A tyrosine in a surface loop marked out the binding site on bacterial adenosylcobinamide kinase. Beside that loop, helices presented a largely hydrophobic patch, with a serine among its leucines. A nanobody was varied against this site, with each trial making a few replacements in the running best. All structures and changes in binding described here were predicted by computer, and none was measured in an experiment.

Target sequence: MSGKIILVTGGARSGKSTFAEQYASEQRKTVAYIATAQIYDTEMQERVTMHRERRPNNWLTYEAPYADADTIKAAAASADVILFDCLTLYTSNLLLSSEAHKHREERVSYILNRVEQLIEAARQSTATVIFVTNEVGLGIVPDNALAREYRDMAGWVNQKVAASAEEVYLVVSGLPVELKKLAVKLGEGGVRHG

Starting nanobody sequence: EVQLVESGGGLVQPGGSLRLSCAASGGTGGLPSSGWFRQAPGKEREFVAAINLLIESTAYADSVKGRFTISADNSKNTAYLQMNSLKPEDTAVYYCAKLEGGRPTDWGQGTLVTVSS

Predicted complex (target, then binder):
Amino acid sequence: MSGKIILVTGGARSGKSTFAEQYASEQRKTVAYIATAQIYDTEMQERVTMHRERRPNNWLTYEAPYADADTIKAAAASADVILFDCLTLYTSNLLLSSEAHKHREERVSYILNRVEQLIEAARQSTATVIFVTNEVGLGIVPDNALAREYRDMAGWVNQKVAASAEEVYLVVSGLPVELKKLAVKLGEGGVRHG
Amino acid sequence: EVQLVESGGGLVQPGGSLRLSCAASGGTGGLPSSGWFRQAPGKEREFVAAINLLIESTAYADSVKGRFTISADNSKNTAYLQMNSLKPEDTAVYYCAKLEGGRPTDWGQGTLVTVSS
Repeated sequence: MSGKIILVTGGARSGKSTFAEQYASEQRKTVAYIATAQIYDTEMQERVTMHRERRPNNWLTYEAPYADADTIKAAAASADVILFDCLTLYTSNLLLSSEAHKHREERVSYILNRVEQLIEAARQSTATVIFVTNEVGLGIVPDNALAREYRDMAGWVNQKVAASAEEVYLVVSGLPVELKKLAVKLGEGGVRHG
Repeated sequence: EVQLVESGGGLVQPGGSLRLSCAASGGTGGLPSSGWFRQAPGKEREFVAAINLLIESTAYADSVKGRFTISADNSKNTAYLQMNSLKPEDTAVYYCAKLEGGRPTDWGQGTLVTVSS
């Protein structure tokens, strides 16, 4: 059986993280948490963990700012549900780490390929993988090129993961809506409305 | 490569305030992710604060949380550290760093902050 992919998105303070954590808990299975936040020292790591709402004590945590297919494989070997938190930080980590890629096209290709590798690993696993992300493109357009590049990149990453996901949740004001149940599907080659 | 220049250090009394600046020149895109670190005499360099303008996030060491505020102005390629309610324990050389995925890749020369009565 191929692995199930779920995407959870929303704006800042939308409740999306709470929903994703609750969704994972309600599966009543072993959960692995993949953290993409950067950690600058051991003291900070402990405080970041304690200042977030405490996750259930039986969740496995993987610190992986630059997660790859092996990260997904390792988490799936130990858990039935993987909560990947989050694609927004992950995209930022990759974009800021790609200075060796001098051209924008190479940076785009690199990041989308890394995300494809995560999707492939999730699909090849037996775990349900929940990716958390943000709808950064709904905000104000930034006035500098790197921030605009990041905004574009985050949007493409979200679309790529959403295309592969069985379920996509948009959380607005604490209310989750499953987008794939509501999404309009346009017909091939023509409009069907007379 | 980016060059970082810190300014704003000095002598201040306990309870006082200082604002540090870190101006970036060279490189592409300014200083979208930066941090402040400090090194007290005889001690190892430690993390103080970080900001990522791409995702609008900040992080602080517990010892400074609530007293220090990191910010940045992309149009000026400058990061700032507002330090309020300063204590003698805050005495250190403060370093600005460009962060690549959270890791320092370029450092400034440092600016001395001395908190004493």

Residues were numbered sequentially along each chain, without an antibody numbering scheme. At the start, binder residues F47 (framework), A50 (CDR2) and L99 (CDR3) gathered around the loop tyrosine, target Y40. In CDR2, N52 donated or accepted a hydrogen bond at target S92, L54 lay against target L96, L146, A147 and Y150, and I55 met target L89 and Y150.

Trial 1 combined P32G in CDR1, I55V in CDR2 and G101R in CDR3, and the modelled interaction became stronger. Binder G101 had made backbone hydrogen bonds to target Q38 and Y66, whereas arginine lay against Y66 and formed a salt bridge with target E99. G32 gave up the proline's contact with target L146 and only grazed L96. V55 kept the isoleucine's partners, and binder L54 gained contact with target S92. The new charge pair was a plausible source of the gain, although it was not tested alone. All three replacements were carried forward.

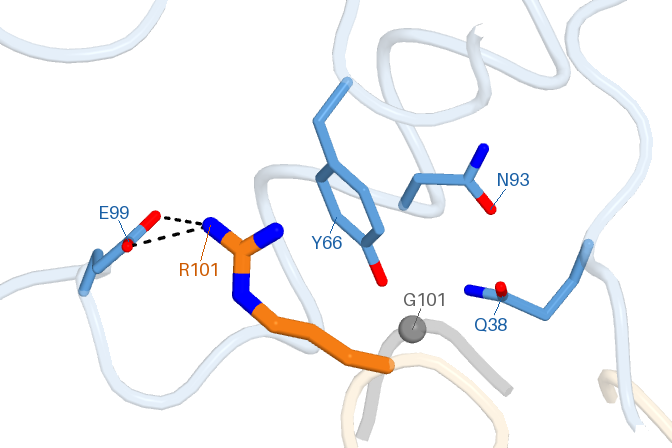
G101R is shown with the old side chain in gray, the new one in orange, and target Q38, Y66, N93 and E99 in blue. Dashes in these pictures mark polar contacts in a single prediction; the text counts only contacts that most of the models share.

In trial 2, the CDR2 replacements N52L and V55M were strongly disfavored by the calculation. No reliable pose emerged, so only the old contacts could suggest a reason. A leucine side chain could not reproduce the hydrogen bond from N52 to target S92, and the longer methionine may have crowded target L89 and Y150.

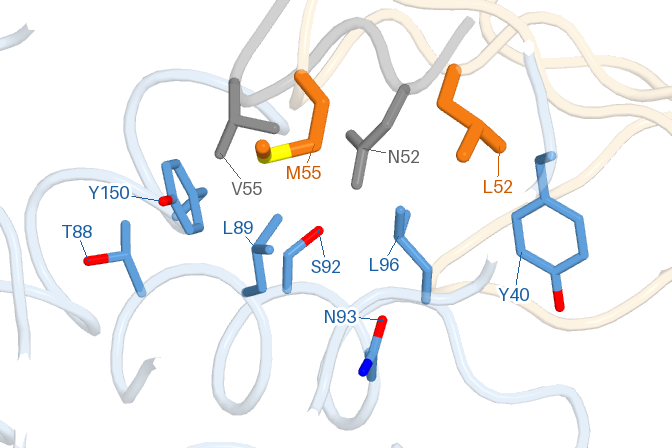
N52L and V55M are shown near target L89, S92, N93 and Y150.

Trial 3 introduced G30A in CDR1 with L54F and A59V in CDR2, which weakened the modelled interaction. Position 30 had no lasting contact before or after, and position 59 stayed against target Y40. F54 retained all the leucine's partners and also reached target L95. The contacts thus did not explain the loss, though a rigid ring may have fitted this patch less comfortably than leucine.

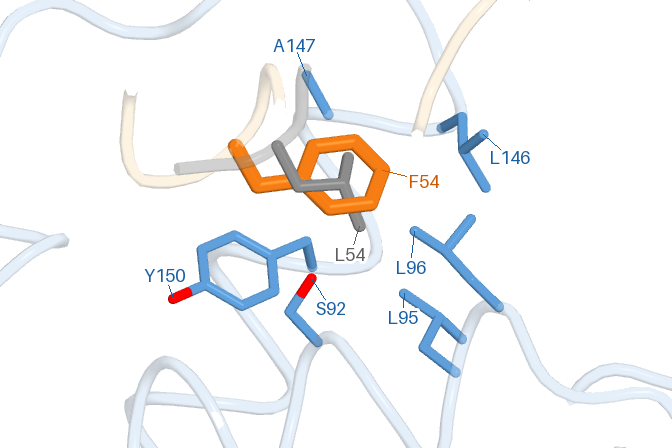
L54F is shown among target S92, L95, L96, L146, A147 and Y150.

With G32R, A50I and the CDR3 replacement E100D in trial 4, the modelled interaction became much weaker. The nanobody could not be placed with confidence. In the running best, binder A50 rested against target Y40, and E100 hydrogen-bonded to both the side chain and backbone of target S98. Isoleucine may have been too bulky beside the tyrosine, aspartate too short to reach the serine, or arginine too large where G32 had skirted target L96.

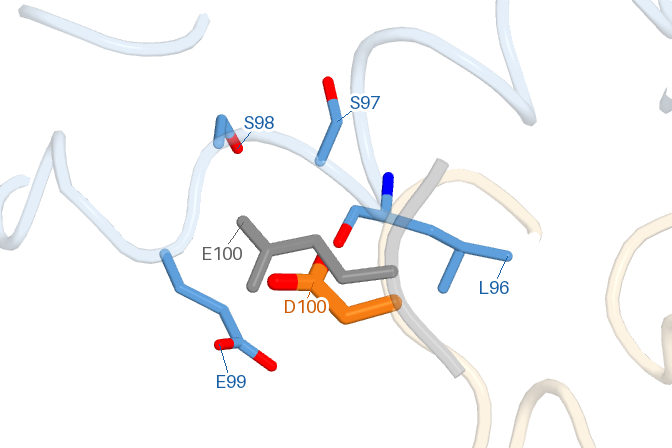
E100D is shown beside target L96, S97, S98 and E99.

Trial 5 paired G32R with N52Y, and the calculation heavily disfavored the result. The pose was again uncertain. Both replacements added considerable bulk near the target helices, and N52Y removed the amide that had bonded to target S92. Either could have been responsible.

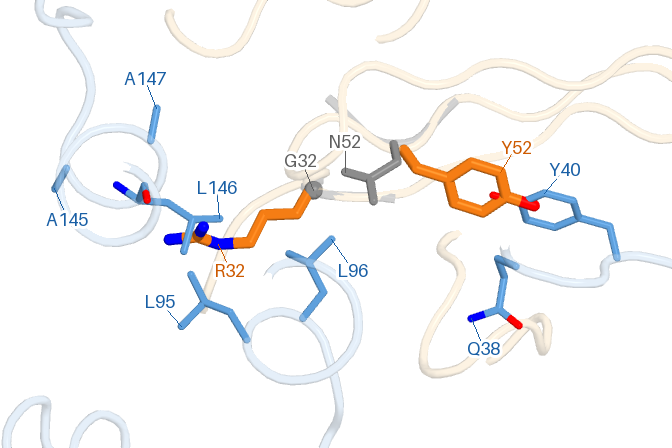
N52Y and G32R are laid onto the earlier design's pose, near target Q38, Y40, L96 and L146.

L54T, A59S and R101S, made together in trial 6, greatly weakened the modelled interaction and left no dependable structure. Threonine probably covered less of the hydrophobic patch than L54 had, and S59 brought a polar group to a position that had rested on target Y40. S101 could not supply the arginine's salt bridge to target E99.

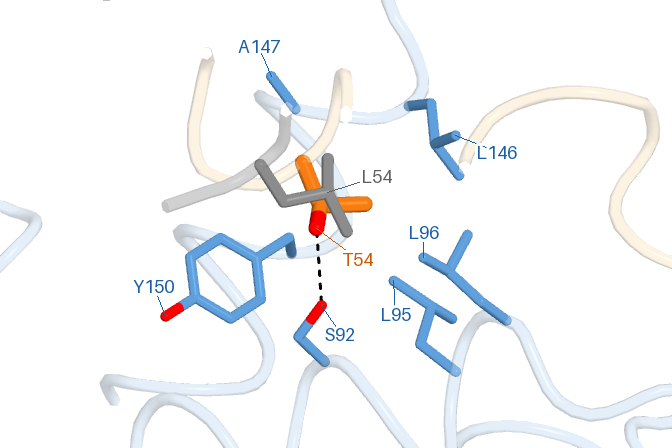
L54T is shown with target S92, L95, L96, L146, A147 and Y150.

Trial 7 tested V55P and S57N in CDR2 together with L99F, a combination strongly disfavored by the calculation. No trustworthy contacts could be read from it. Previously, V55 had lain against target L89 and Y150, S57 had brushed target L89, and L99 had met target Y40. Proline restricts the backbone and might have distorted CDR2, but its effect could not be separated from the others.

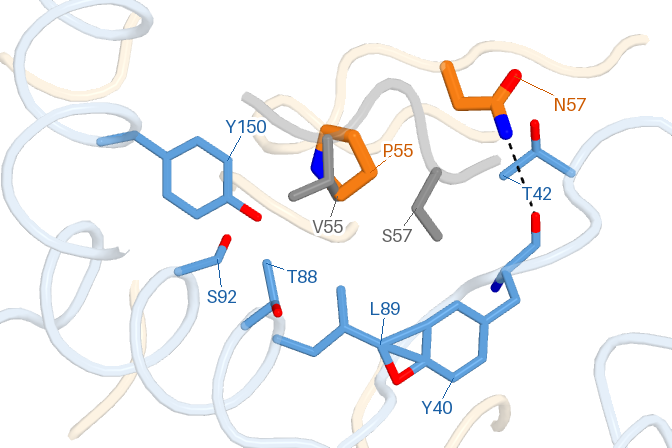
V55P and S57N are shown near target T88, L89, S92 and Y150.

Trial 8 made N52H and, in CDR3, G102F; the modelled interaction was far weaker, and the binding geometry was unresolved. Binder G102 had only lightly touched target Q38, I39 and Y40, but a glycine so near the loop may have left no room for a ring. Histidine can form hydrogen bonds, yet its shape may not have suited the one N52 made with target S92.

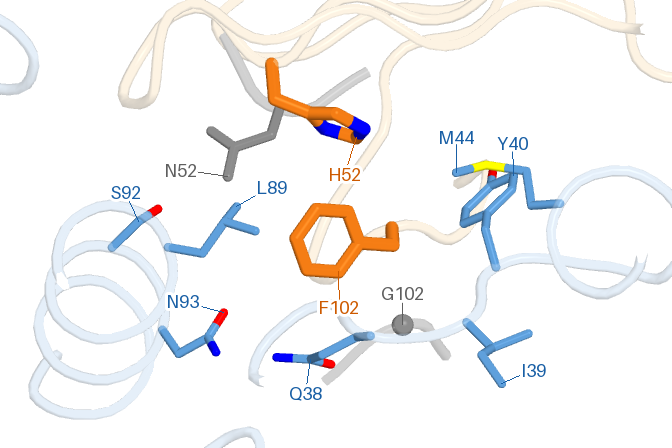
G102F and N52H are shown with target Q38, I39, Y40, S92 and N93.

The replacements of trial 9, N52K, V55L and G102L, were also sharply disfavored by the calculation, which found no convincing pose. Lysine put a long, charged side chain in place of the compact partner of target S92. The leucines added volume at positions that had faced target L89 and Y150 and the Y40 loop, so crowding was a reasonable guess.

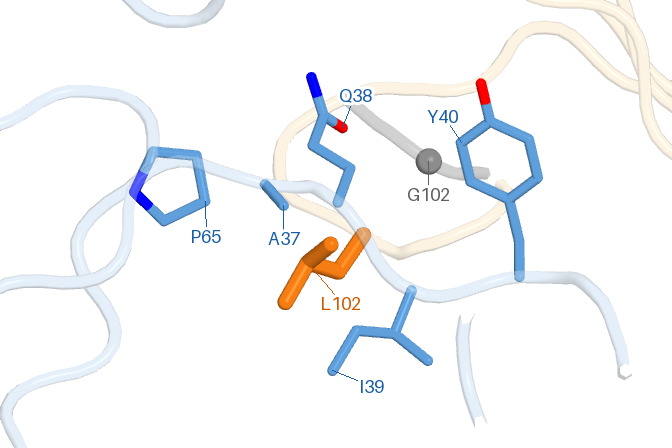
G102L is shown beside target A37, Q38, I39, Y40 and P65.

Trial 10 joined S33N in CDR1 to L99F, and the modelled interaction grew stronger. S33 had scarcely reached target Y40 and L96, whereas N33 lay against Y40 and hydrogen-bonded to it. F99 kept the leucine's contact with Y40 but now offered an aromatic ring. Together they probably complemented both the polar and the aromatic character of the tyrosine. Both entered the running best, which suggested that L99F alone had not caused the loss in trial 7.

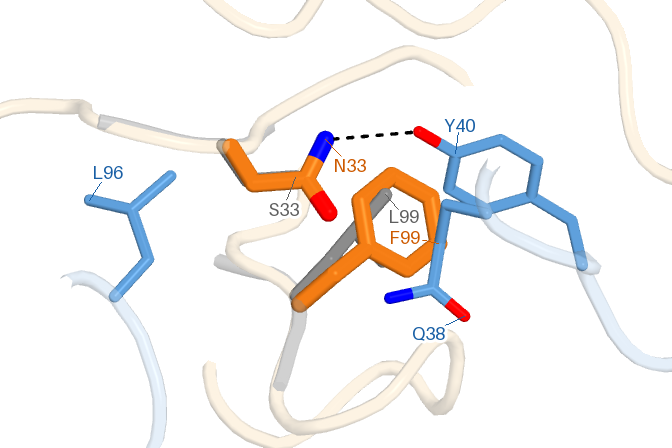
S33N and L99F are shown with target Q38, Y40 and L96.

In trial 11, T58S in CDR2 and F99Y made the modelled interaction much weaker, with no reliable pose. T58 had made only glancing contact with target R47, while F99 had sat directly against target Y40. Suspicion therefore fell on the added hydroxyl at position 99, which may have been hard to accommodate, although T58S was not ruled out.

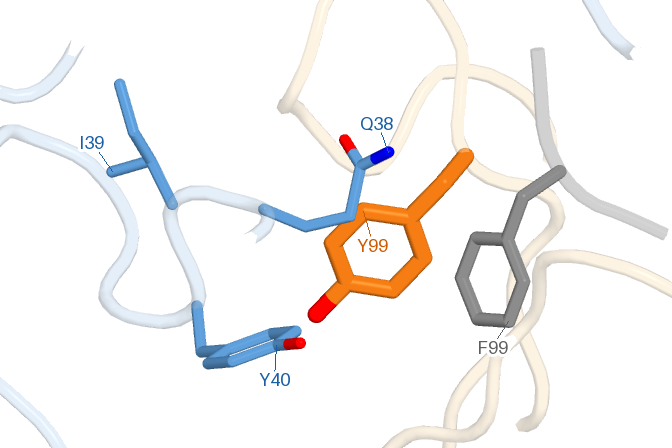
F99Y is shown next to target Q38, I39 and Y40.

Trial 12 brought T28D and G29N into CDR1 along with E100H, leaving the modelled interaction essentially unchanged. Position 28 remained without a stable contact, and position 29 lost its faint touch on target L146. H100 stayed against target S97 but gave up the glutamate's hydrogen bonds to S98, while binder R101 gained contact with S97. Those hydrogen bonds appeared dispensable, or their loss was offset. The replacements were not kept.

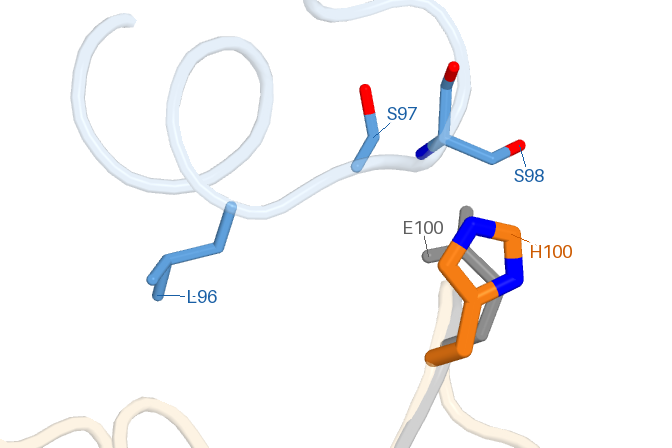
E100H is shown beside target L96, S97 and S98.

N33Y, N52Y and S57W, the replacements of trial 13, were strongly disfavored by the calculation. The nanobody shifted, and the new rings all found partners. Y33 left target Y40 for a hydrogen bond to the Q38 backbone, Y52 exchanged the bond to target S92 for bonds to N93 and the Q38 backbone, and W57 lay on target A37, I39 and L89. However, binder A50 and A59 lost target Y40, and L54 lost target S92. The new contacts apparently could not make up for the disrupted ones.

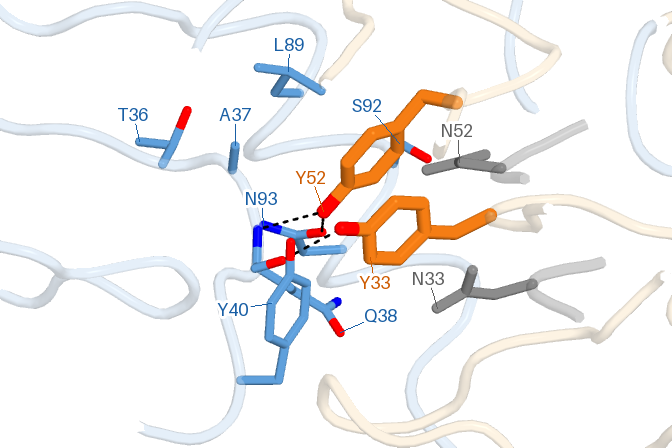
N52Y and N33Y are shown among target A37, Q38, Y40, L89, S92 and N93.

Trial 14 combined N33L with F99Y, and the modelled interaction weakened greatly. L33 touched target Q38 and Y40 but lacked the asparagine's hydrogen bond. Y99 stayed against Y40 and bonded to its backbone, and the binder G102 backbone bonded to target Y66, but E100 lost its contact with target S97 and its bonds to S98. A second large loss involving F99Y pointed to a preference for phenylalanine, though neither trial isolated it.

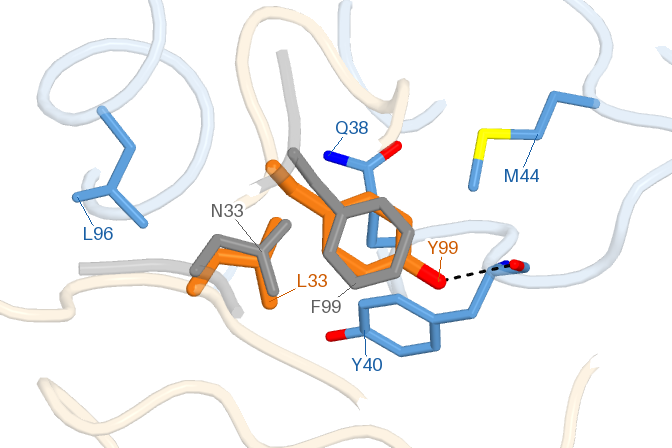
N33L and F99Y are shown with target Q38, Y40, M44 and L96.

In trial 15, L54M and the CDR3 pair G102D and R103M were heavily disfavored by the calculation, and no credible pose remained. Binder R103 had formed a salt bridge with target D41, which G102 had also approached. Removing the positive charge and adding a negative one may have turned attraction into repulsion. Flexible methionine may also have filled the helical patch less well than L54.

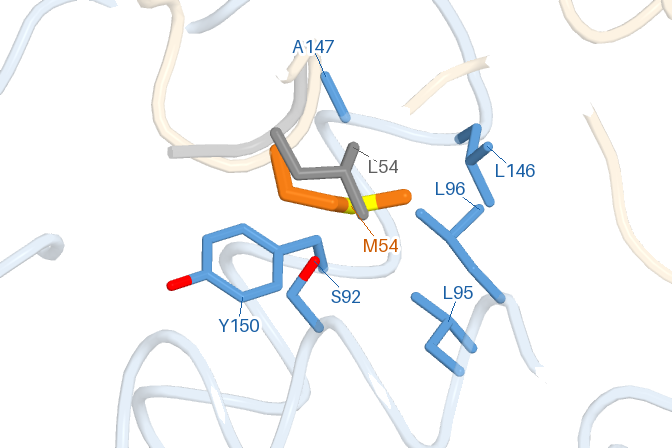
L54M is shown among target S92, L95, L96, L146, A147 and Y150.

Trial 16 made G29N and S34G in CDR1 together with E100H, and the modelled interaction became stronger. The pose shifted, and N29 settled against target L146, which glycine had only grazed. H100 again kept target S97 and lost S98, while R101 gained S97. Trial 12 had shared G29N and E100H without a gain, so the difference lay in adding S34G or omitting T28D. Position 34 made no persistent contact as either residue, so any effect was probably indirect, perhaps through backbone flexibility. All three replacements were kept.

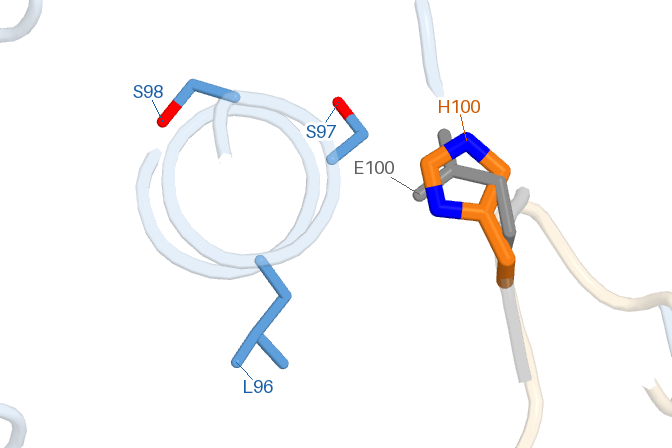
E100H is shown with target L96, S97 and S98.

The design from trial 16 was the best overall, carrying G29N, P32G, S33N, S34G, I55V, L99F, E100H and G101R. Its modelled interaction was far stronger than that of the starting nanobody, and its interface was predicted with confidence.

Final nanobody sequence: EVQLVESGGGLVQPGGSLRLSCAASGGTNGLGNGGWFRQAPGKEREFVAAINLLVESTAYADSVKGRFTISADNSKNTAYLQMNSLKPEDTAVYYCAKFHRGRPTDWGQGTLVTVSS

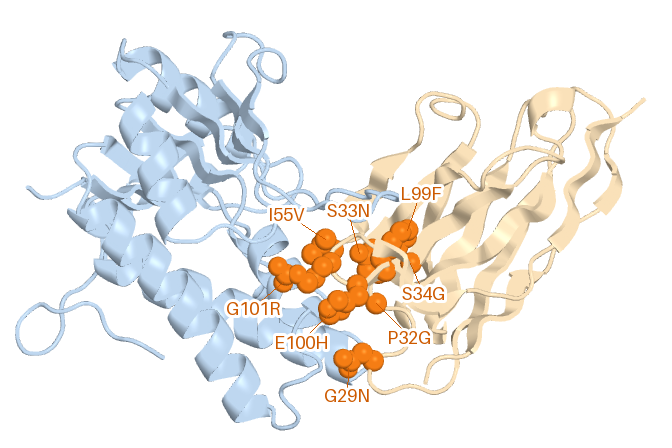
The whole final complex is shown with the target in pale blue, the binder in pale orange, and side chains that differ from the start as orange spheres.

Taken together, the predictions favored a binder that enclosed target Y40 with aromatic rings at positions 47 and 99, small side chains at 50 and 59, and a hydrogen-bonding asparagine at 33. On the helices, they favored binder N52 as the partner of target S92, moderately sized aliphatic residues at 54 and 55 against the patch around target Y150, and N29 beside target L146. In the favored CDR3, H100 and R101 lay against target S97, R101 also met target Y66, and G102 made a backbone hydrogen bond with target D41. Binder R103 supplied a positive charge near the acidic loop, finally pairing with target E46.

The calculation disfavored every variant that replaced binder N52, L54 or G102, as well as those with arginine at 32 or tyrosine at 99. Because these replacements always came with others, each was a warning and not an isolated proof. In general, the predictions favored preserving the close fit around target Y40 and S92 over adding bulky side chains, even when those made new contacts.